Designing a minibinder against a bacterial nucleotidyltransferase domain

This site poses a familiar chemical problem: exposed hydrophobic side chains lie among charged ones, so a binder must cover the first kind without stranding the second away from water. The target is a bacterial polymerase beta nucleotidyltransferase domain-containing protein, and the binder has 94 residues. All structures here are computed, and every verdict on binding comes from calculation rather than measurement.

Target sequence: MKKHINPQEKIEQITTYLKQFHPQKIILFGSRAKGYATKHSDIDIAIDLPLDFRSQRKLKEEIEKLSGLLSVDILFMHEIDDRMQQQILKEGKILYEKE

Starting binder: QEPPYLYFYAEKDGKYAYLFEKGDKVIALITDLPPEEVAKELVKNLDKINVYAFDPGLTFEEIKKVLEKKGIKFKFKPADKLHKKFKKLYKKLQ

Predicted structure:
């Protein structure tokens, strides 16, 4: 098993996994999007994909398996207020957008 | 072992609302307990915390509509940061 975690490699693996659910958008936000993250910083991802709680929990469990040593936070865009959505869109980096 | 997964929380007029996972249910708890105190209570009394229980096959919006019909109107926000604090406290209390 890998003993060195490359955060960018993990972000790419997570993005590839999430794309199979056909989301409208996947956005990296937080310290990693703003450029002050360390290699141990959380991976903060917002996803434009409406899901029920059961499906959300299963998705988060699979992400935890992929992330290994890194902590990943998943926010669903439909579940946050407009101010938070606007901040994520302003400060975030788009990892995937449905054409 | 693991703390309950906390999805959303809200505060209004000294009351708090928490949406969290317990077993195969999403639980809405309305309480006077702020986050630091509710974490201690959840460690002690998990089986007694069942104010409103929902099928996790519902969406957040569907649960909110049911609560609103019961006169429970809170501005919920994601609890990801609070959940991290909750996990740390839960681990410390074990």
């Amino acid at each position: 098993m890998k003993k060195h975690i490359n955060p960018q490699e993990k972000i790419e693996q997570i993005t590839t996994y999430l794309k199979q659910f056909h989301p409208q958008k996947i956005i990296l936000f937080g310290s990693r999007a703003k450029g002050y993250a360390t290699k141990h910083s959380d991976i903060d991802i917002a996803i434009d994909l409406p899901l029920d709680f059961r499906s959300q929990r299963k998705l988060k469990e699979e992400i935890e398996k992929l992330s290994g040593l890194l902590s990943v936070d998943i926010l669903f865009m439909h579940e946050i207020d407009d101010r938070m959505q606007q901040q994520i869109l302003k400060e975030g980096k788009i990892l995937y957008e449905k054409e | 072992q693991e703390p309950p997964y906390l999805y959303f929380y809200a505060e209004k007029d000294g009351k708090y609302a928490y949406l969290f996972e317990k077993g195969d249910k999403v639980i809405a708890l309305i309480t006077d307990l702020p986050p630091e105190e509710v974490a201690k209570e959840l460690v002690k009394n998990l089986d007694k915390i069942n104010v409103y229980a929902f099928d996790p096959g519902l969406t957040f919006e569907e649960i909110k509509k049911v609560l609103e019909k019961k006169g429970i109107k809170f501005k919920f926000k994601p609890a990801d940061k609070l959940h991290k604090k909750f996990k740390k406290l839960y681990k410390k209390l074990q």

In the starting model, binder residues Y7, F8, V26, F60 and I63 gather around target F53. Binder E21, D24 and D55 form salt bridges with the target's R54 and R57, while the backbone of binder P56 and L58 hydrogen-bonds to the target's backbone. Further along, binder P78 rests against target L75 and I80. Each step makes replacements in the running best, initially this starting binder, and is compared with it.

Step 1. L58V/T59R ranks about level with the starting binder. Both positions lie in a binder loop. V58 keeps the backbone hydrogen bond to target F53 and adds packing against it, while R59 touches target P50 as well as D52, which threonine already reached. Elsewhere, binder K84 loses its salt bridge to target D42. The extra packing brings no net predicted gain, and the pair is not kept.

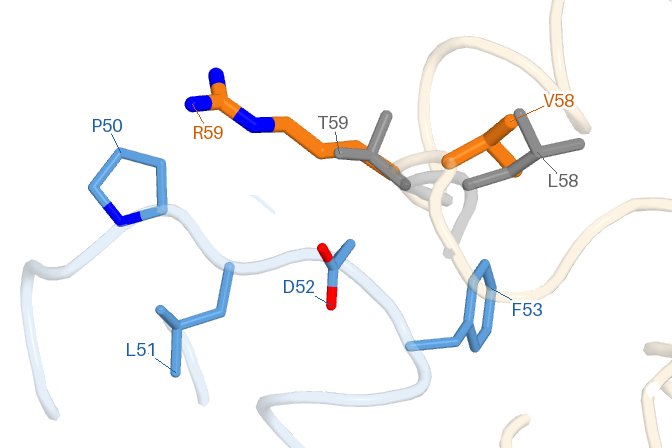
Close-up of L58V/T59R near target P50, L51, D52 and F53, with old side chains in gray, new ones in orange and target residues in blue. Dashes in these pictures mark polar contacts in a single prediction; some don't hold up in repeat predictions, and the text doesn't count them.

Step 2. I63V comes out ahead in the prediction. This residue in the binder's second helix packs against target F53 both before and after, and the bridge from binder K84 to target D42 again disappears. The contacts do not explain the gain, though valine, a carbon smaller and still hydrophobic, may fit more comfortably beside the ring. I63V joins the running best.

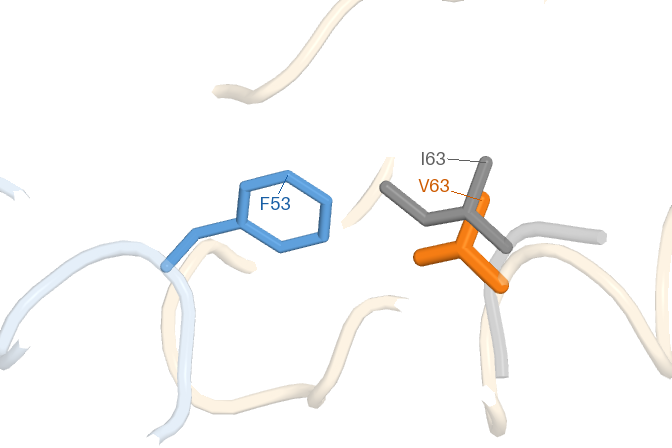
Close-up of I63V with target F53.

Step 3. F60E ranks lower. From the second helix, binder F60 lies against target F53 and E79, whereas glutamate only grazes F53. Binder D55 also loses its bridge to target R54, and binder P78 its contact with target L75. The likely cost is trading a broad nonpolar surface for a negative charge near the target's own acidic E79. F60 stays.

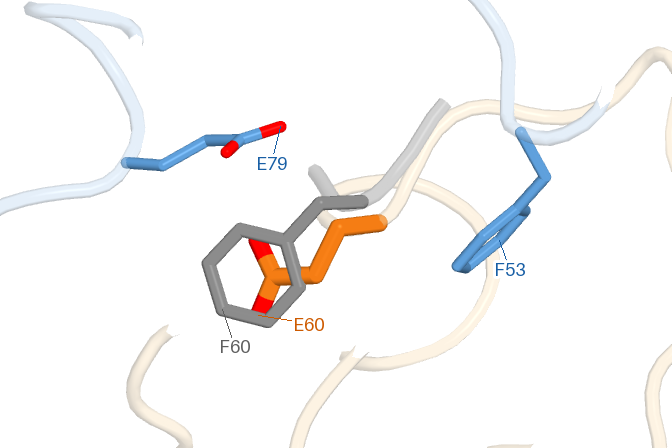
Close-up of F60E with target F53 and E79.

Step 4. L19W falls far behind in the prediction. Leucine, on the binder's second strand, hardly reaches target F53. Tryptophan does pack against it, while the bridge from binder D55 to target R54 is lost. A new contact need not be an improvement: the large indole may crowd the other side chains around F53. The replacement is discarded.

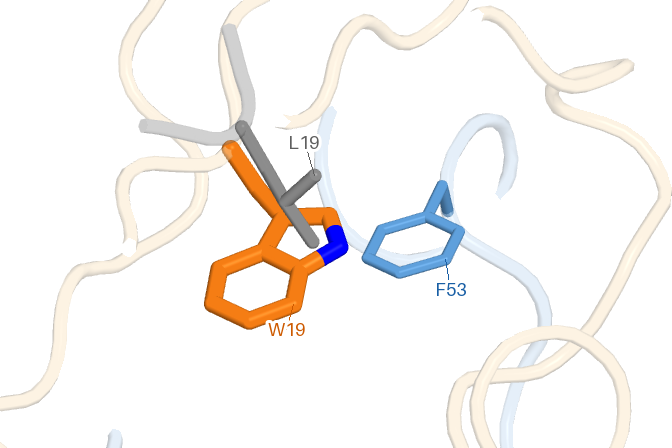
Close-up of L19W with target F53.

Step 5. With G23D/G57N, the design ranks higher. Both are loop positions, and binder residue 23 has no lasting target contact in either form. Binder G57 only brushes target D52 and R54, but asparagine hydrogen-bonds to R54, even as binder D55 loses its bridge to that arginine. An amide oxygen suits arginine's hydrogen-bond donors, which may help, although the two replacements cannot be credited separately. Both are carried forward.

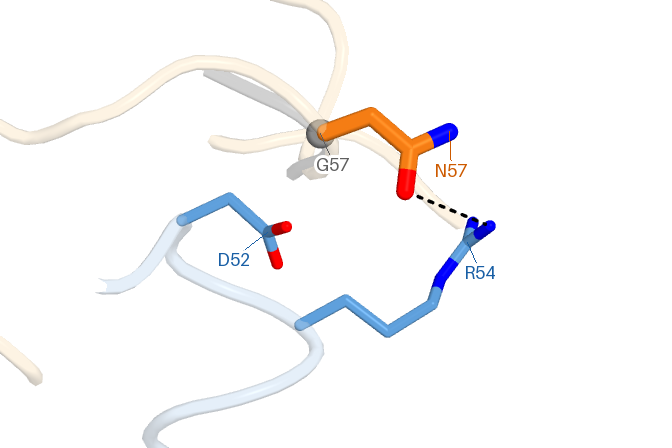
Close-up of G57N with target D52 and R54.

Step 6. V63T ranks far lower. Threonine has nearly the shape of valine and still packs against target F53 from the second helix, so the contacts give no explanation. Chemistry suggests one: a hydroxyl takes the place of a methyl, and it may be costly to bury beside a phenyl ring. The running best retains V63.

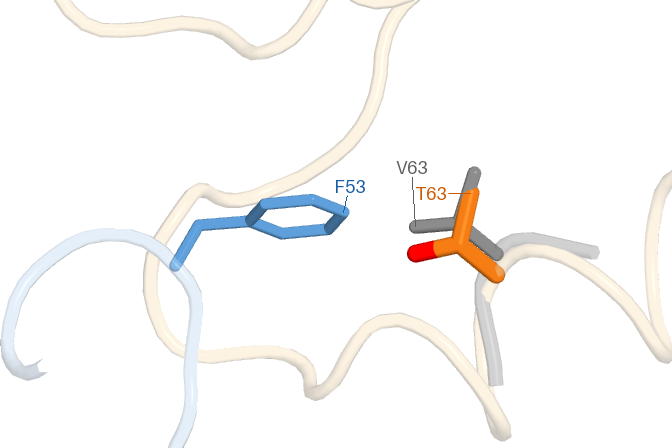
Close-up of V63T with target F53.

Step 7. E21Q comes out behind in the prediction. On the second strand, binder E21 both lies along target R57 and forms a salt bridge with it. Glutamine is similar in size but neutral, and it makes only glancing contact. The charge therefore appears to hold these flexible side chains together, and E21 remains.

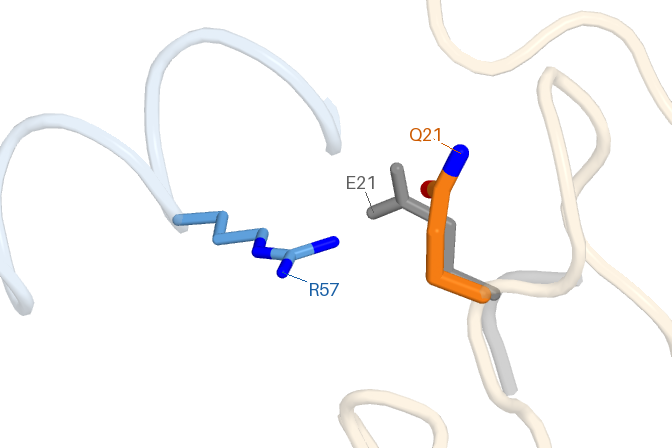
Close-up of E21Q with target R57.

Step 8. The pair P56A/E61L ranks lower. In the binder loop, alanine preserves proline's backbone hydrogen bonds to target F53 and R54 and its packing on R54. In the second helix, leucine settles against target H78, which glutamate scarcely reached. These contacts do not account for the decline. Losing proline's rigidity or a helix-surface charge could be responsible, and neither replacement is kept.

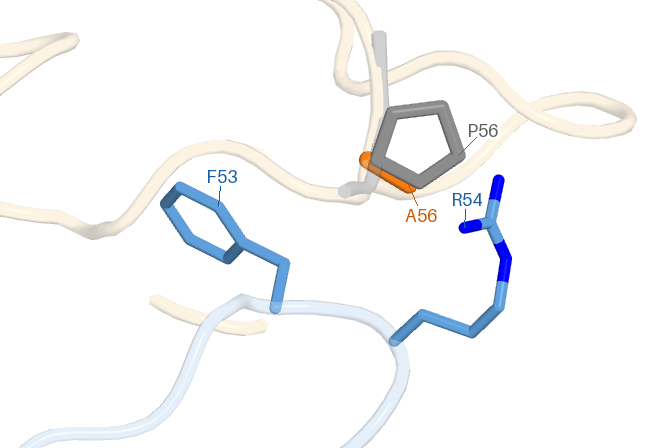
Close-up of P56A with target F53 and R54.

Step 9. Y7W/V26Y comes out far behind in the prediction. Before the change, binder Y7 on the first strand hydrogen-bonds to the backbone of target F53 and packs against F53 and R57, while binder V26 on the third strand also touches F53. Afterwards the model cannot place the binder reliably, so no new contacts can be described. Removing the tyrosine hydroxyl or adding bulk at either position might be to blame. Both original residues stay.

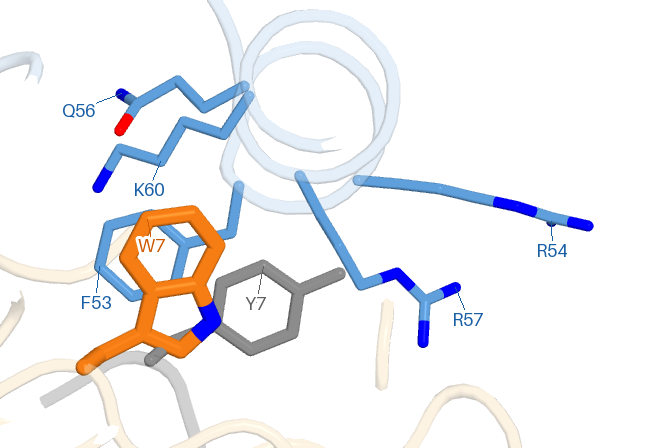
Close-up of Y7W with target F53, R54, Q56, R57 and K60.

Step 10. F60W leaves the ranking essentially unchanged. Like phenylalanine, tryptophan reaches from the second helix to pack against target F53 and E79. Set beside the glutamate of step 3, this suggests that the position favors an aromatic surface and has room for a larger one, without benefiting from it. The running best keeps F60.

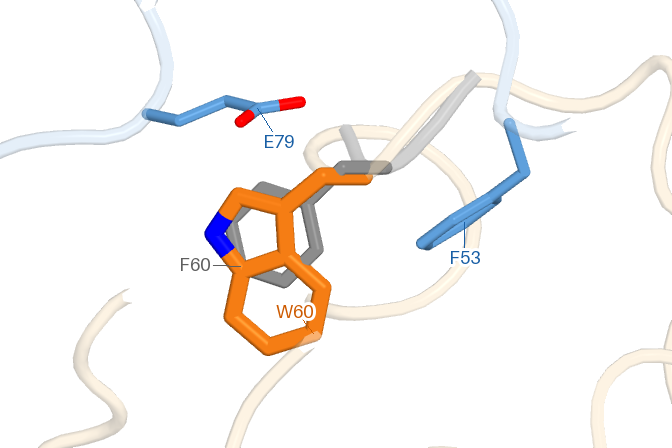
Close-up of F60W with target F53 and E79.

Step 11. Y5R/P78D ranks far lower. Binder Y5, on the first strand, had rested against target R57, and binder P78, in a loop, against target L75 and I80. The variant has no dependable modelled placement. Arginine would bring a positive charge up to another arginine, and aspartate would put a negative one on a hydrophobic patch. Either could be damaging, and both are dropped.

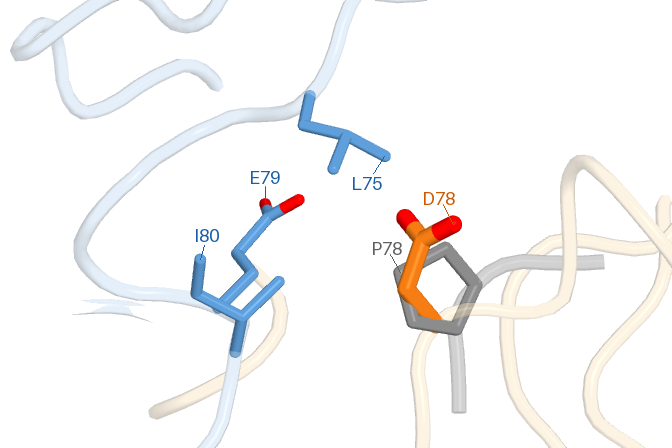
Close-up of P78D with target L75, E79 and I80.

Step 12. For K70E, the prediction is about even. This position in the second helix makes no persistent target contact with either charge, which fits the neutral result. A salt bridge appears elsewhere, between binder E2 and target R57, without lifting the ranking. K70 is retained.

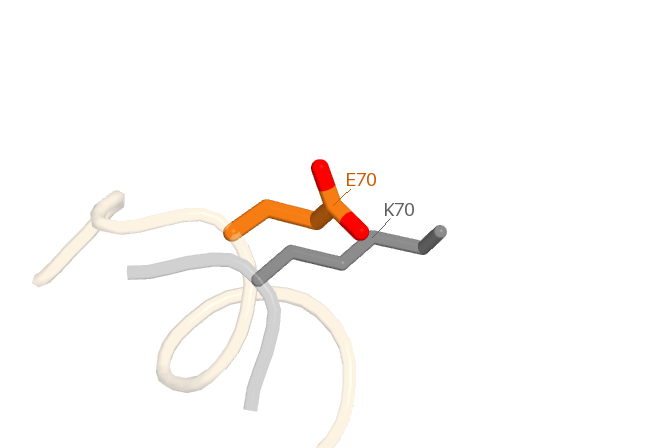
Close-up of K70E, with no target residue near enough to be drawn.

Step 13. F8N/L19I comes out ahead in the prediction. On the first strand, binder F8 packed against target F53 and E79, whereas asparagine hydrogen-bonds to E79. On the second strand, isoleucine makes the contact with F53 that leucine barely managed, and binder T59 also gains packing on target L51. Plausibly the acid gets a polar partner while the ring gets a neighbor more compact than the tryptophan of step 4. The gain belongs to the pair, and both enter the running best.

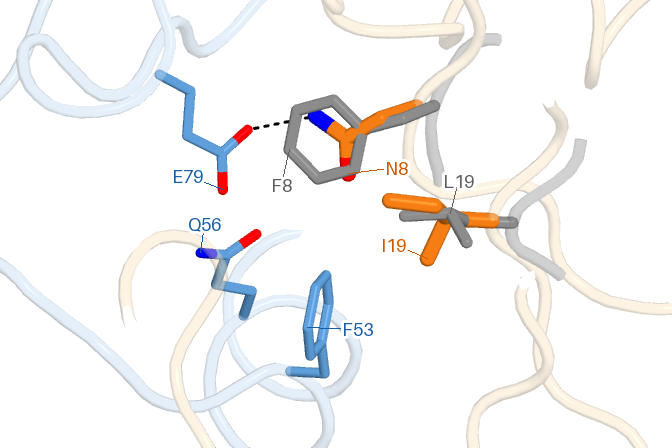
Close-up of F8N/L19I with target F53, Q56 and E79.

Step 14. With N8Q/F60R, the design ranks far lower. The longer glutamine on the first strand loses the hydrogen bond to target E79 and only skims E79 and F53. Arginine in the second helix hydrogen-bonds to the backbone of target H78 and packs against H78 and E79, but abandons F53. Uncovering that ring would agree with step 3, though the lost bond at position 8 may matter too. N8 and F60 stay.

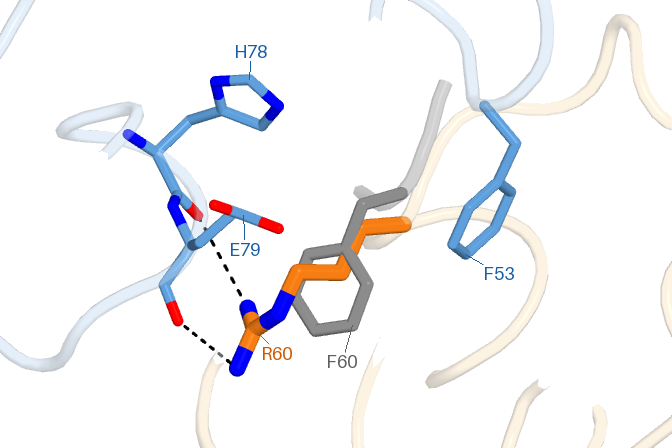
Close-up of F60R with target F53, H78 and E79.

Step 15. Y5F ranks about the same as the running best. Phenylalanine on the first strand keeps the packing against target R57 and adds target K60, so the hydroxyl seems dispensable. Elsewhere, binder D80 and K84 gain hydrogen bonds to the backbone of target I74 and V72, respectively. However, D80 also comes close to the like-charged target D73, and binder T59 leaves target L51. These shifts may offset one another, and Y5 remains.

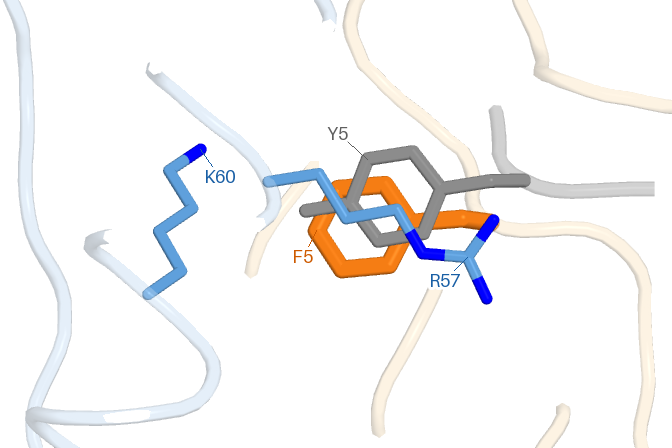
Close-up of Y5F with target R57 and K60.

Step 16. D80N ranks higher. In the binder's third helix, aspartate formed a salt bridge with target K60. Asparagine instead hydrogen-bonds to target K60, D73 and the backbone of I74, while binder K84 loses its bridge to D73. An amide can both donate and accept hydrogen bonds, so it probably suits this mixed-charge spot better than an acid that attracts K60 but repels D73. The replacement is kept.

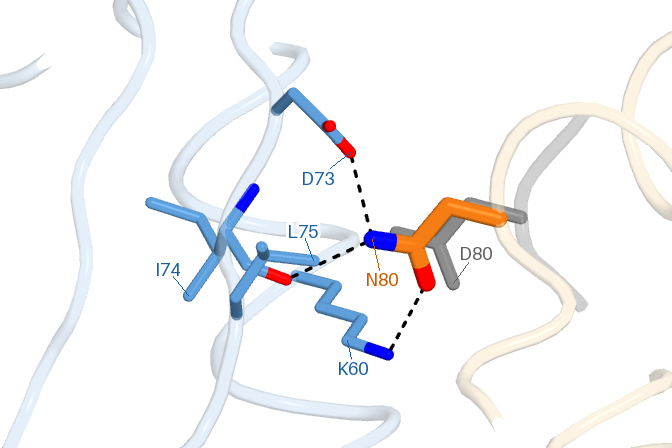
Close-up of D80N with target K60, D73, I74 and L75.

The best design overall carries F8N/L19I/G23D/G57N/I63V/D80N. It comes out far ahead of the starting binder in the prediction, and its interface is modelled with confidence.

Final binder: QEPPYLYNYAEKDGKYAYIFEKDDKVIALITDLPPEEVAKELVKNLDKINVYAFDPNLTFEEVKKVLEKKGIKFKFKPANKLHKKFKKLYKKLQ

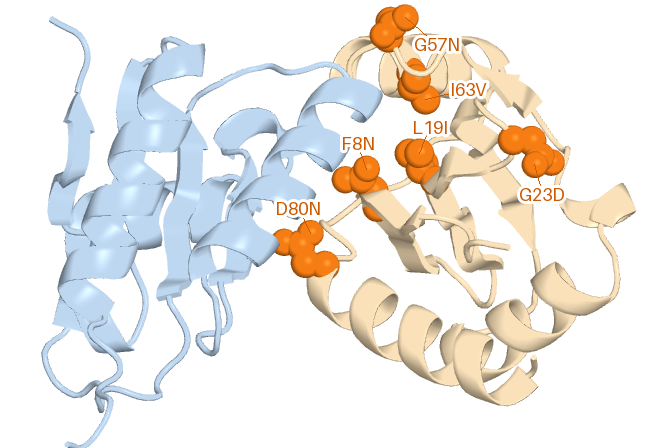
The whole final complex, with the target in pale blue, the binder in pale orange and side chains that differ from the start as orange spheres.

The predictions favor a close-fitting, largely nonpolar enclosure for target F53, built from binder Y7, I19, V26, V63 and an aromatic residue at 60. Backbone hydrogen bonds from binder P56 and L58 accompany it, and binder P78 covers target L75 and I80. The target's R54 and R57 are met by binder acids, with E21 the one tested directly, and R57 also by a ring at binder position 5. Asparagine appears well suited to binder position 8, facing target E79, and to position 80, between target K60 and D73. Binder N57 is less certain, since its hydrogen bond does not persist in the final model.

The predictions disfavor tryptophan at binder position 19, threonine at 63, glutamate at 60 and loss of the charge at 21. On the weaker evidence of paired replacements, they also argue against extra bulk at 7 and 26, and against new charges at 5 and 78.